# Shaping a nanobody against a Knr4/Smi1-like protein

Our target was a Knr4/Smi1-like domain-containing protein. The site lay mostly on its loops, taking in an aromatic patch, an acidic stretch and the side of a neighbouring helix.

Target sequence: MNSVHEIIEKIHNEWEIEPKKAIQRGMECPFPLQCSLNLKSKIYPQIPQVLLPKVLENFYTVSNGADLFKDQEYGQWGLKLYSIEEVIFASKIYKSNRNNDALQSDLIIGEFYGDSDLLLVRCDPNSDDYGSIFVVLPIDQRQDWYIVANTFQEFISKFYETQGDKFWEP

Starting nanobody: EVQLVESGGGLVQPGGSLRLSCAASGFFIGFSSISWVRQAPGKGLEWIGRIRRLGTIKYNPSLKSLVTISRDNSKNTLYLQMNSLRAEDTATYYCARPIEGSPFKFYWGQGTTVTVSS

Co-folded model of the target and the binder:
């Protein structure tokens, strides 16, 4: 499995220069997609009372946030990976809004354009699900959310390989 | 520009059926999550159901037996089939698409009114 650094380098070389057509599930997307990285704004992530999984730390030391496979034309597709400041803010809002089923160790690391879904990482080092990646469906119960990868490295690798497809959806 | 235009409402007798349409423009309906929502006179909004990009549908459990959501991507159109209509189903029916990953911001249509009465 490619490292996070290797995947980000491929994204930089292949998807950042200009929008281009993606192939998802064997079909051309009707709109071009583009990635935008934040390579000049690297950061050593510090989030109070949170132990970030190592592979997620590695992402932030390369890029403090990103737009991945974003539909520049219609705004209906793509993943925004939050900067660390945005992670802190969004995670507080998420926990305030879902005090019935949010876990203290949940961390919101992104949002999907044209959708209400959020990207979540589990940050309890004592849990079997430490580092697992979930897609939050905000109007659904927690049990209906997608578990999309066991690590951020697995997630970003699959997301790159599928050219920004929501590969977790049936 | 994003537009949603509902149609197919009207007067229908109790026990009747009706199919509503939501014509979308300015985006591709097959790449969005879209909901049907209704508002009875003098009441708040009631969520009916949502179709996701690849066709997975979730319904309000209290309405699940009465409605069917479907989509025709070639016409960029969403449908709501309603059966066994009752007076309490009288409402304005809207389709709605979320904006920028926010559960609180939506593109809305103008709505189409269904009246169930003898």
């Amino acid at each position: 499995m490619n490292s996070v650094h290797e995947i980000i380098e491929k994204i930089h070389n292949e998807w950042e220069i200009e929008p281009k057509k993606a192939i998802q599930r064997g079909m051309e997307c009707p709109f071009p997609l583009q990635c935008s990285l934040n390579l000049k704004s690297k950061i050593y992530p510090q989030i109070p009372q949170v132990l970030l999984p190592k592979v997620l730390e590695n992402f932030y030391t390369v890029s403090n946030g990103a737009d991945l496979f974003k539909d520049q034309e219609y705004g209906q597709w793509g993943l925004k990976l939050y900067s660390i400041e945005e992670v802190i803010f969004a995670s507080k809002i998420y926990k305030s809004n879902r005090n019935n089923d949010a876990l203290q160790s949940d961390l919101i690391i992104g949002e999907f354009y044209g959708d209400s879904d959020l990207l979540l990482v589990r940050c309890d080092p004592n849990s079997d699900d430490y580092g697992s990646i979930f897609v939050v469906l905000p109007i659904d119960q927690r049990q209906d959310w997608y578990i999309v990868a066991n690590t951020f490295q697995e997630f970003i690798s699959k997301f790159y390989e599928t050219q920004g497809d929501k590969f977790w959806e049936p | 520009e994003v537009q949603l235009v509902e149609s197919g409402g009207g007067l229908v007798q109790p026990g009747g059926s009706l199919r509503l349409s939501c014509a979308a423009s300015g985006f591709f309906i097959g790449f969005s999550s879209i909901s049907w929502v209704r508002q009875a006179p003098g009441k708040g909004l009631e969520w009916i159901g949502r179709i996701r990009r690849l066709g997975t549908i979730k319904y309000n459990p209290s309405l699940k037996s009465l409605v069917t959501i479907s989509r025709d991507n070639s016409k960029n159109t969403l449908y709501l089939q309603m059966n066994s209509l009752r007076a309490e189903d009288t409402a304005t029916y809207y389709c709605a698409r979320p904006i920028e990953g926010s559960p609180f911001k939506f593109y809305w249509g103008q709505g189409t009114t269904v009246t169930v009465s003898s």

Numbering runs sequentially along each chain, without an antibody scheme. At the outset, the binder's CDR1 lay against target Pro30, Phe31, Tyr74 and Trp77, its basic CDR2 faced Asp115, Asp117 and Asp140, and its CDR3 also met Asp115. Each round changed the best design so far, which we'll call the template. Every structure and binding effect here came from a prediction model, so take them as plausible guesses rather than measurements.

## 1. Positions 31 and 100

We begin with phenylalanine 31 to aspartate and glutamate 100 to methionine, which made predicted binding much weaker. Binder Phe31 had rested on target Cys29, Pro30, Phe31 and Trp77, while Glu100 hardly reached the target. The variant could not be placed reliably. A charge in that greasy patch was the likelier cause.

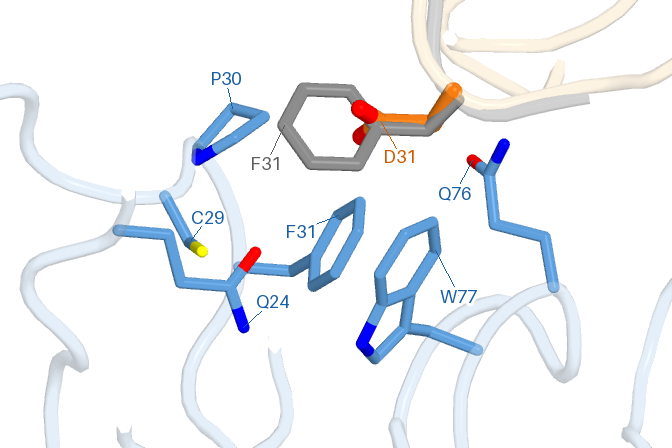
Phenylalanine 31 (old, gray) to aspartate (new, orange), overlaid on the earlier pose, with target Pro30, Phe31 and Trp77 in blue. Dashes in these pictures mark polar contacts in a single prediction; the discussion ignores those that don't recur across predictions.

## 2. Positions 27 and 31

With phenylalanine 27 to valine and phenylalanine 31 to leucine, predicted binding was again much weaker. No dependable pose emerged. Binder Phe27 had only grazed target Tyr74 and Gln76. Both replacements were hydrophobic, so ring shape or size may have mattered at either position.

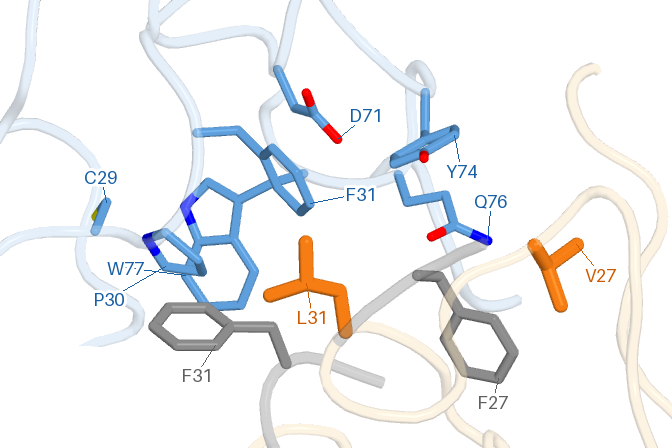
Phenylalanines 27 and 31 to valine and leucine, near target Phe31, Tyr74 and Trp77.

## 3. Positions 53 and 54

Changing arginine 53 to isoleucine and leucine 54 to valine weakened predicted binding sharply. Binder Arg53 had leaned on target Trp77, and Leu54 on target Arg25 and Glu169. Shorter, beta-branched side chains perhaps lacked the reach, though the new arrangement was too uncertain to tell.

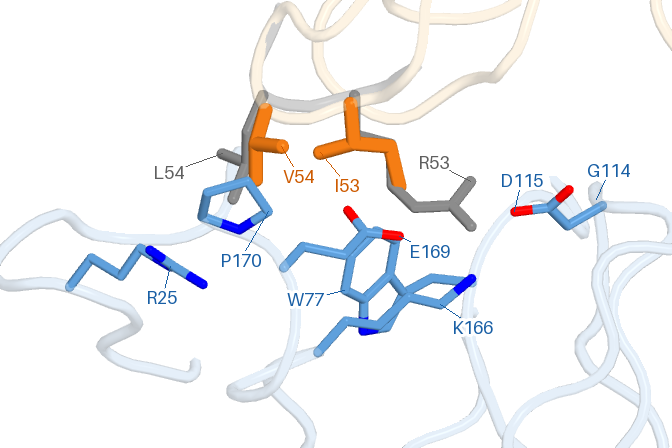
Arginine 53 to isoleucine and leucine 54 to valine, overlaid on the earlier pose near target Arg25, Trp77 and Glu169.

## 4. Positions 31 and 100

Next came phenylalanine 31 to tyrosine and glutamate 100 to asparagine, and predicted binding was much stronger. Tyrosine kept a ring against target Pro30, Phe31 and Trp77, and the backbone hydrogen bond to Gln76. Asparagine engaged target Tyr113 and hydrogen-bonded to the Gly114 backbone. Removing a negative charge near target acids plausibly helped, but neither change was tested alone. Both entered the template.

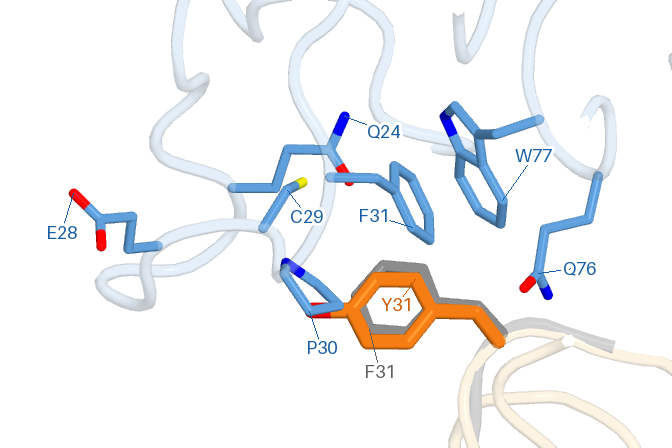
Phenylalanine 31 to tyrosine, beside target Pro30, Phe31 and Trp77.

## 5. Positions 28 and 31

Phenylalanine 28 to threonine with tyrosine 31 to alanine gave far weaker predicted binding. Together, those rings had covered target Pro30, Phe31, Tyr74 and Trp77. Without them there was no trustworthy pose, presumably because so much hydrophobic surface was gone.

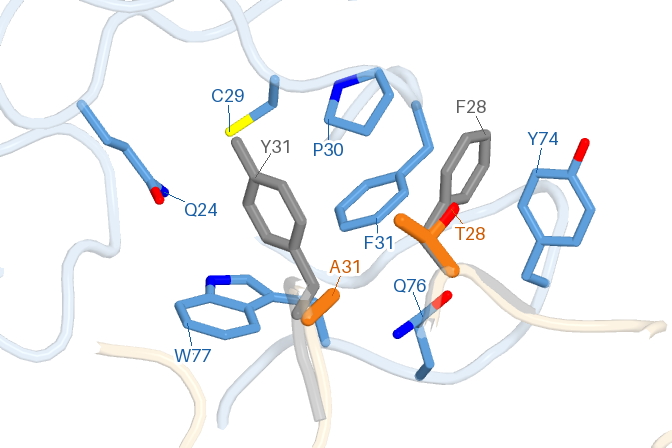
Phenylalanine 28 to threonine and tyrosine 31 to alanine, overlaid on the earlier pose near target Pro30, Tyr74 and Trp77.

## 6. Positions 99 and 102

After isoleucine 99 to valine and serine 102 to leucine, predicted binding was stronger. Both old residues had merely skimmed the target. Valine now made a backbone-to-backbone hydrogen bond with target Gly114, while leucine reached target Ala90, Ile93 and Leu118, a nonpolar surface that probably suited it better than serine. The template took both changes.

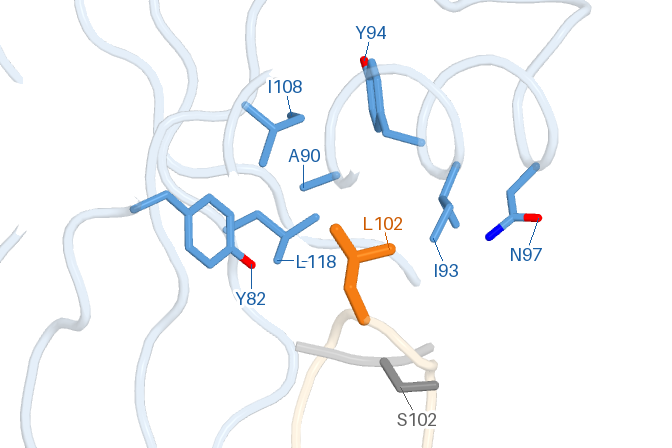
Serine 102 to leucine, beside target Ala90, Ile93 and Leu118.

## 7. Position 31

Tyrosine 31 to isoleucine, on its own, left predicted binding much weaker. Isoleucine still touched target Phe31 and Trp77, but lost Cys29, Pro30 and the backbone hydrogen bond to Gln76. The binder shifted, and its Leu102 left the helix. This was our cleanest evidence that position 31 favored a flat aromatic ring.

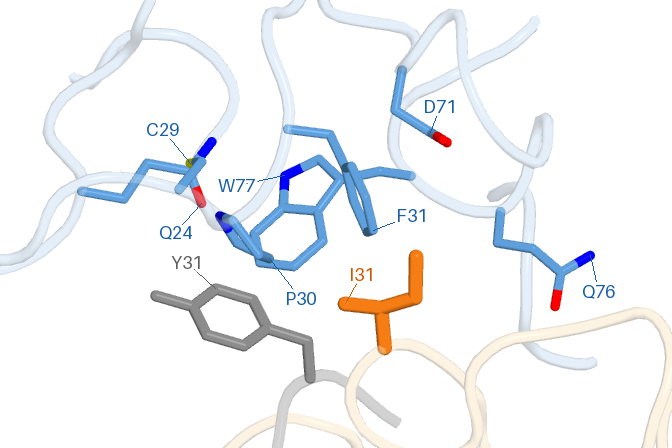
Tyrosine 31 to isoleucine, near target Pro30, Gln76 and Trp77.

## 8. Position 50

Changing arginine 50 to aspartate weakened predicted binding. The salt bridge to target Asp140 vanished, and aspartate only brushed Ile139. Binder Lys58 also lost its bridge to target Asp144. This acidic edge apparently preferred a positive partner.

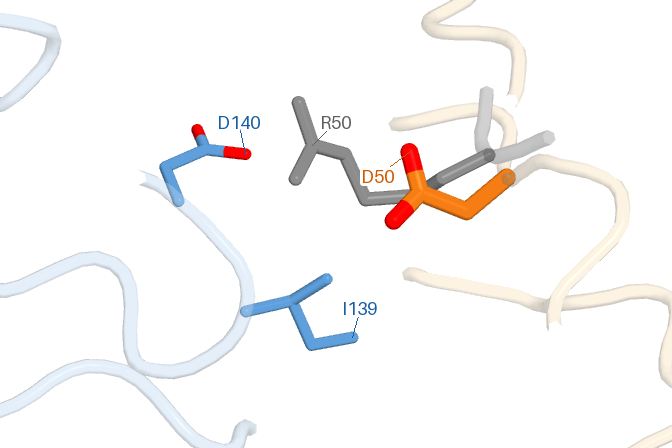
Arginine 50 to aspartate, near target Ile139 and Asp140.

## 9. Positions 52 and 54

With arginine 52 to tyrosine and leucine 54 to glutamate, predicted binding became far weaker. Arginine had formed salt bridges with target Asp115, Asp117 and Glu169; tyrosine offered a hydrogen bond to Asp140 instead. Glutamate gave up leucine's contact with target Arg25 and hydrogen-bonded to Tyr146, but sat close to Glu169. Poorer charge matching likely outweighed the new bonds.

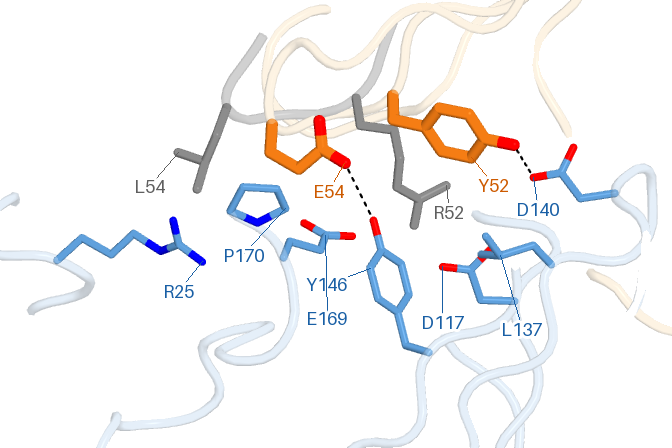
Arginine 52 to tyrosine and leucine 54 to glutamate, near target Asp140, Tyr146 and Glu169.

## 10. Position 98

Proline 98 to phenylalanine produced weaker predicted binding. Either residue lay against target Asp115 and Ser116. Binder Phe27 and Arg97 gained contacts, while Arg52 stopped packing against target Glu169, so the contacts gave no clear explanation.

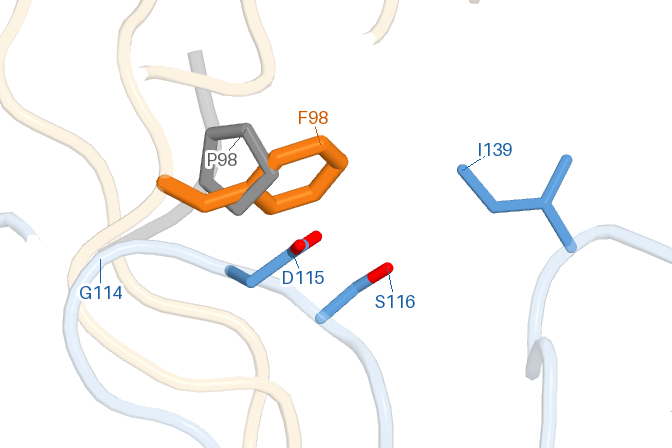
Proline 98 to phenylalanine, beside target Asp115 and Ser116.

## 11. Position 101

This round changed glycine 101 to threonine, and predicted binding weakened. Threonine pressed against target Ser116 and Leu118, which glycine had scarcely touched. Added contact did not account for the result; perhaps the loop accommodated this particular side chain poorly.

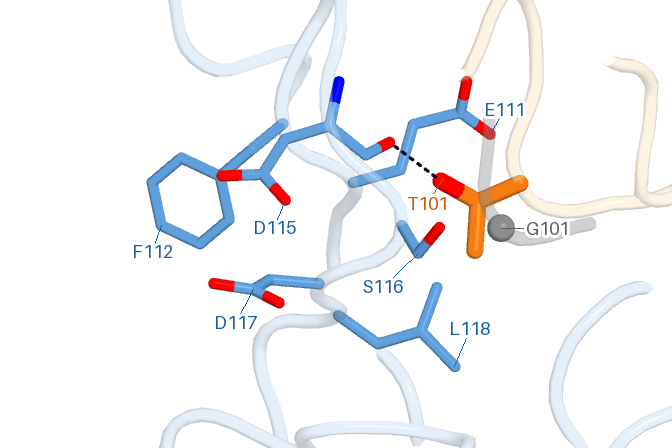
Glycine 101 to threonine, beside target Ser116 and Leu118.

## 12. Positions 28 and 101

Pairing phenylalanine 28 to isoleucine with glycine 101 to leucine also gave weaker predicted binding. Isoleucine preserved the ring's contacts. The new leucine took up target Leu118, while binder Leu102 lost that residue and met target Phe89. The two leucines may have competed, though this round could not separate the changes.

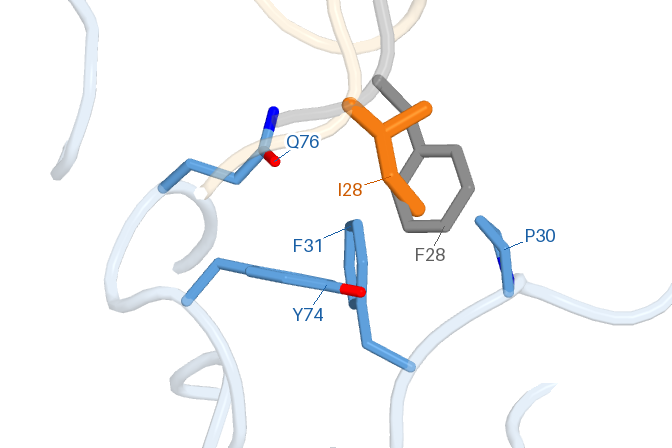
Phenylalanine 28 to isoleucine, near target Pro30, Phe31 and Tyr74.

## 13. Position 98

Proline 98 to leucine left predicted binding about the same. Leucine lost proline's packing against target Asp115 but kept Ser116, adding a backbone hydrogen bond there. Its CDR3 neighbours gained contacts, while binder Leu102 lost target Leu118. The trades seemed to cancel, and the template kept proline.

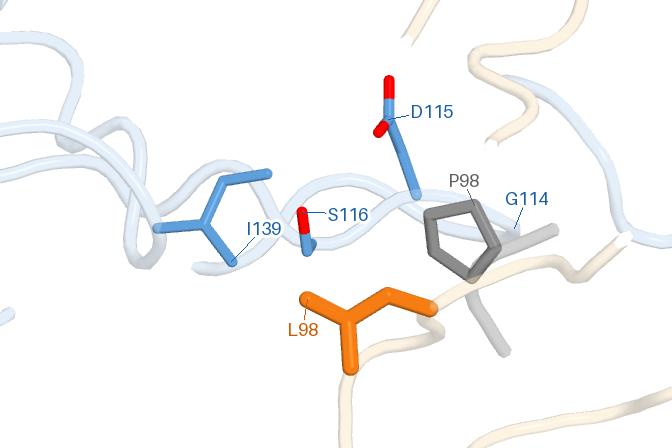
Proline 98 to leucine, near target Asp115 and Ser116.

## 14. Position 33

After serine 33 to glutamate, predicted binding was essentially unchanged. Serine had just grazed target Asp115. Glutamate sat near the like-charged target Asp117, and binder Arg52 lost its bridge to Asp115. A new backbone hydrogen bond from binder Asn100 to target Asp115 may have compensated. Serine stayed.

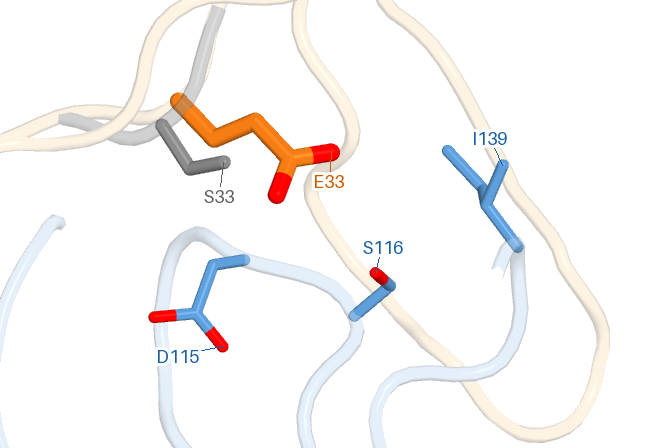
Serine 33 to glutamate, near target Asp115 and Ser116.

## 15. Positions 101 and 102

Glycine 101 to histidine and leucine 102 to tryptophan made little difference to predicted binding. Histidine hydrogen-bonded to the target backbone at Asp115 and Ser116, and touched Leu118 and Pro138. Tryptophan kept target Ala90 and Ile93, lost Leu118 and hydrogen-bonded to Tyr82. Large residues evidently could fit here, but the extra contacts brought no net gain, and neither change was kept.

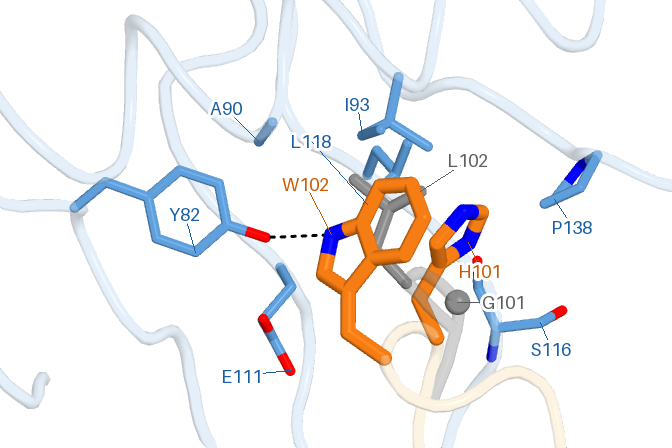
Glycine 101 to histidine and leucine 102 to tryptophan, near target Tyr82, Ile93 and Ser116.

## 16. Positions 31 and 98

With tyrosine 31 to glutamate and proline 98 to leucine, predicted binding was much weaker. The binder found no convincing placement. Since the leucine alone had been neutral, suspicion fell on swapping a ring for a charge against the target's aromatic patch.

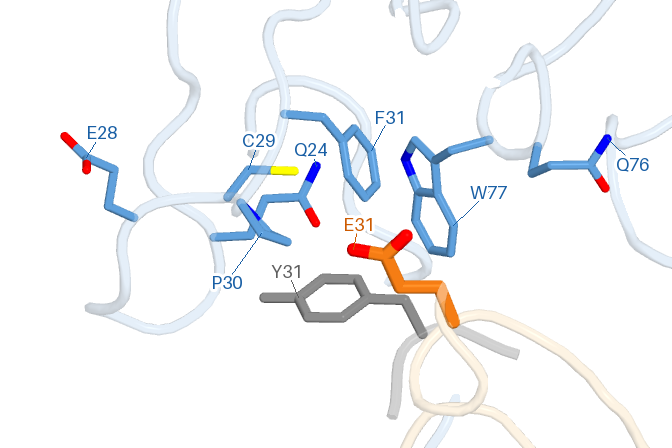
Tyrosine 31 to glutamate, near target Pro30, Phe31 and Trp77.

## 17. Position 27

Phenylalanine 27 to asparagine weakened predicted binding greatly. Asparagine actually packed against target Tyr74, which the ring had only brushed. But the binder moved, and its Phe28 lost target Pro30, Phe31 and the hydrogen bond to Gln76. We might infer that Phe27 had supported the shape of CDR1.

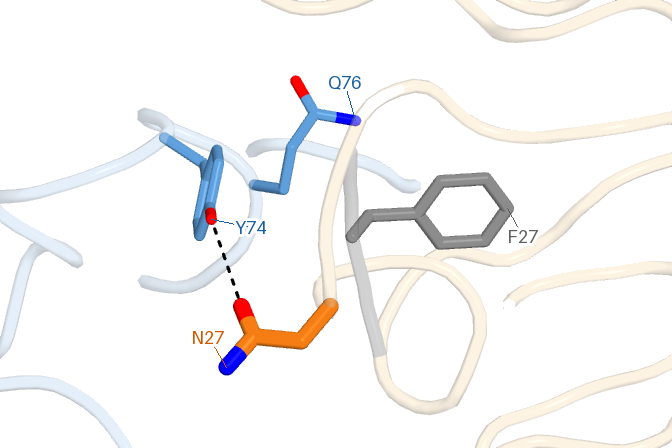
Phenylalanine 27 to asparagine, beside target Tyr74 and Gln76.

## 18. Position 28

Phenylalanine 28 to isoleucine, now alone, made predicted binding stronger and entered the template. Isoleucine retained target Pro30, Phe31 and Tyr74 and the backbone bond to Gln76, so its own contacts did not explain the gain. Elsewhere, binder Leu54 regained target Glu169 and binder Asn100 regained Tyr113 and Gly114, although binder Tyr31 lost Cys29 and binder Ser32 lost its bond to Gln76. In hindsight, leucine 101 was the probable liability in round 12.

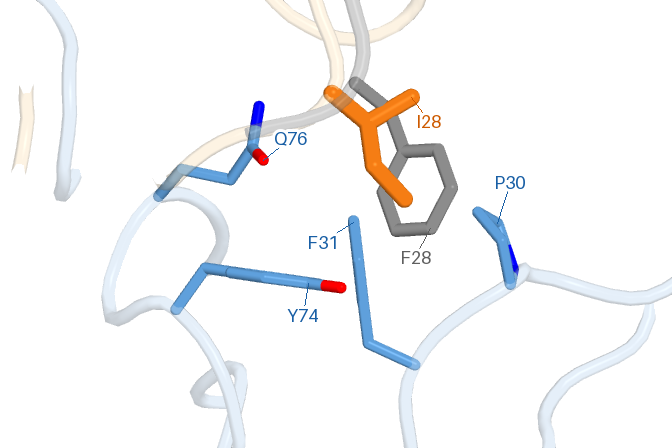
Phenylalanine 28 to isoleucine, beside target Pro30, Phe31, Tyr74 and Gln76.

## What this target wants from a binder

The best design came from round 18, with predicted binding much stronger than at the start and a confidently modelled interface. It carried Ile28, Tyr31, Val99, Asn100 and Leu102.

Final nanobody: EVQLVESGGGLVQPGGSLRLSCAASGFIIGYSSISWVRQAPGKGLEWIGRIRRLGTIKYNPSLKSLVTISRDNSKNTLYLQMNSLRAEDTATYYCARPVNGLPFKFYWGQGTTVTVSS

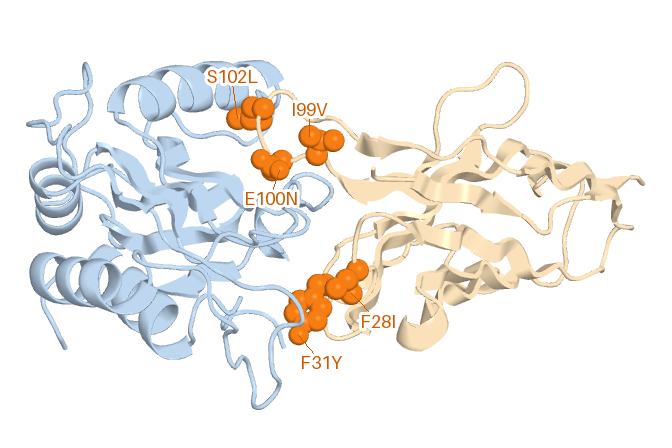
The final complex, with the target pale blue, the binder pale orange and the changed side chains as orange spheres.

So what should we take away? At the target's Pro30, Phe31, Tyr74 and Trp77 patch, the predictions favored an aromatic ring at binder position 31 and a hydrophobe at 28, where isoleucine beat phenylalanine. They also favored keeping binder Phe27, despite its slight contact.

Opposite the target's acids, they favored positive charge, supplied by binder Arg50, Arg52 and the unvaried Lys58, with Arg53 and Leu54 retained alongside. In CDR3, they favored neutral, polar Asn100 by target Tyr113 and Gly114, and hydrophobic Leu102, accompanied by Val99, reaching the helix and target Leu118.

The predictions argued against losing the ring at binder position 27 or 31, making CDR2 more acidic, or placing phenylalanine at 98 or threonine or leucine at 101. More contact alone was no assurance of stronger predicted binding.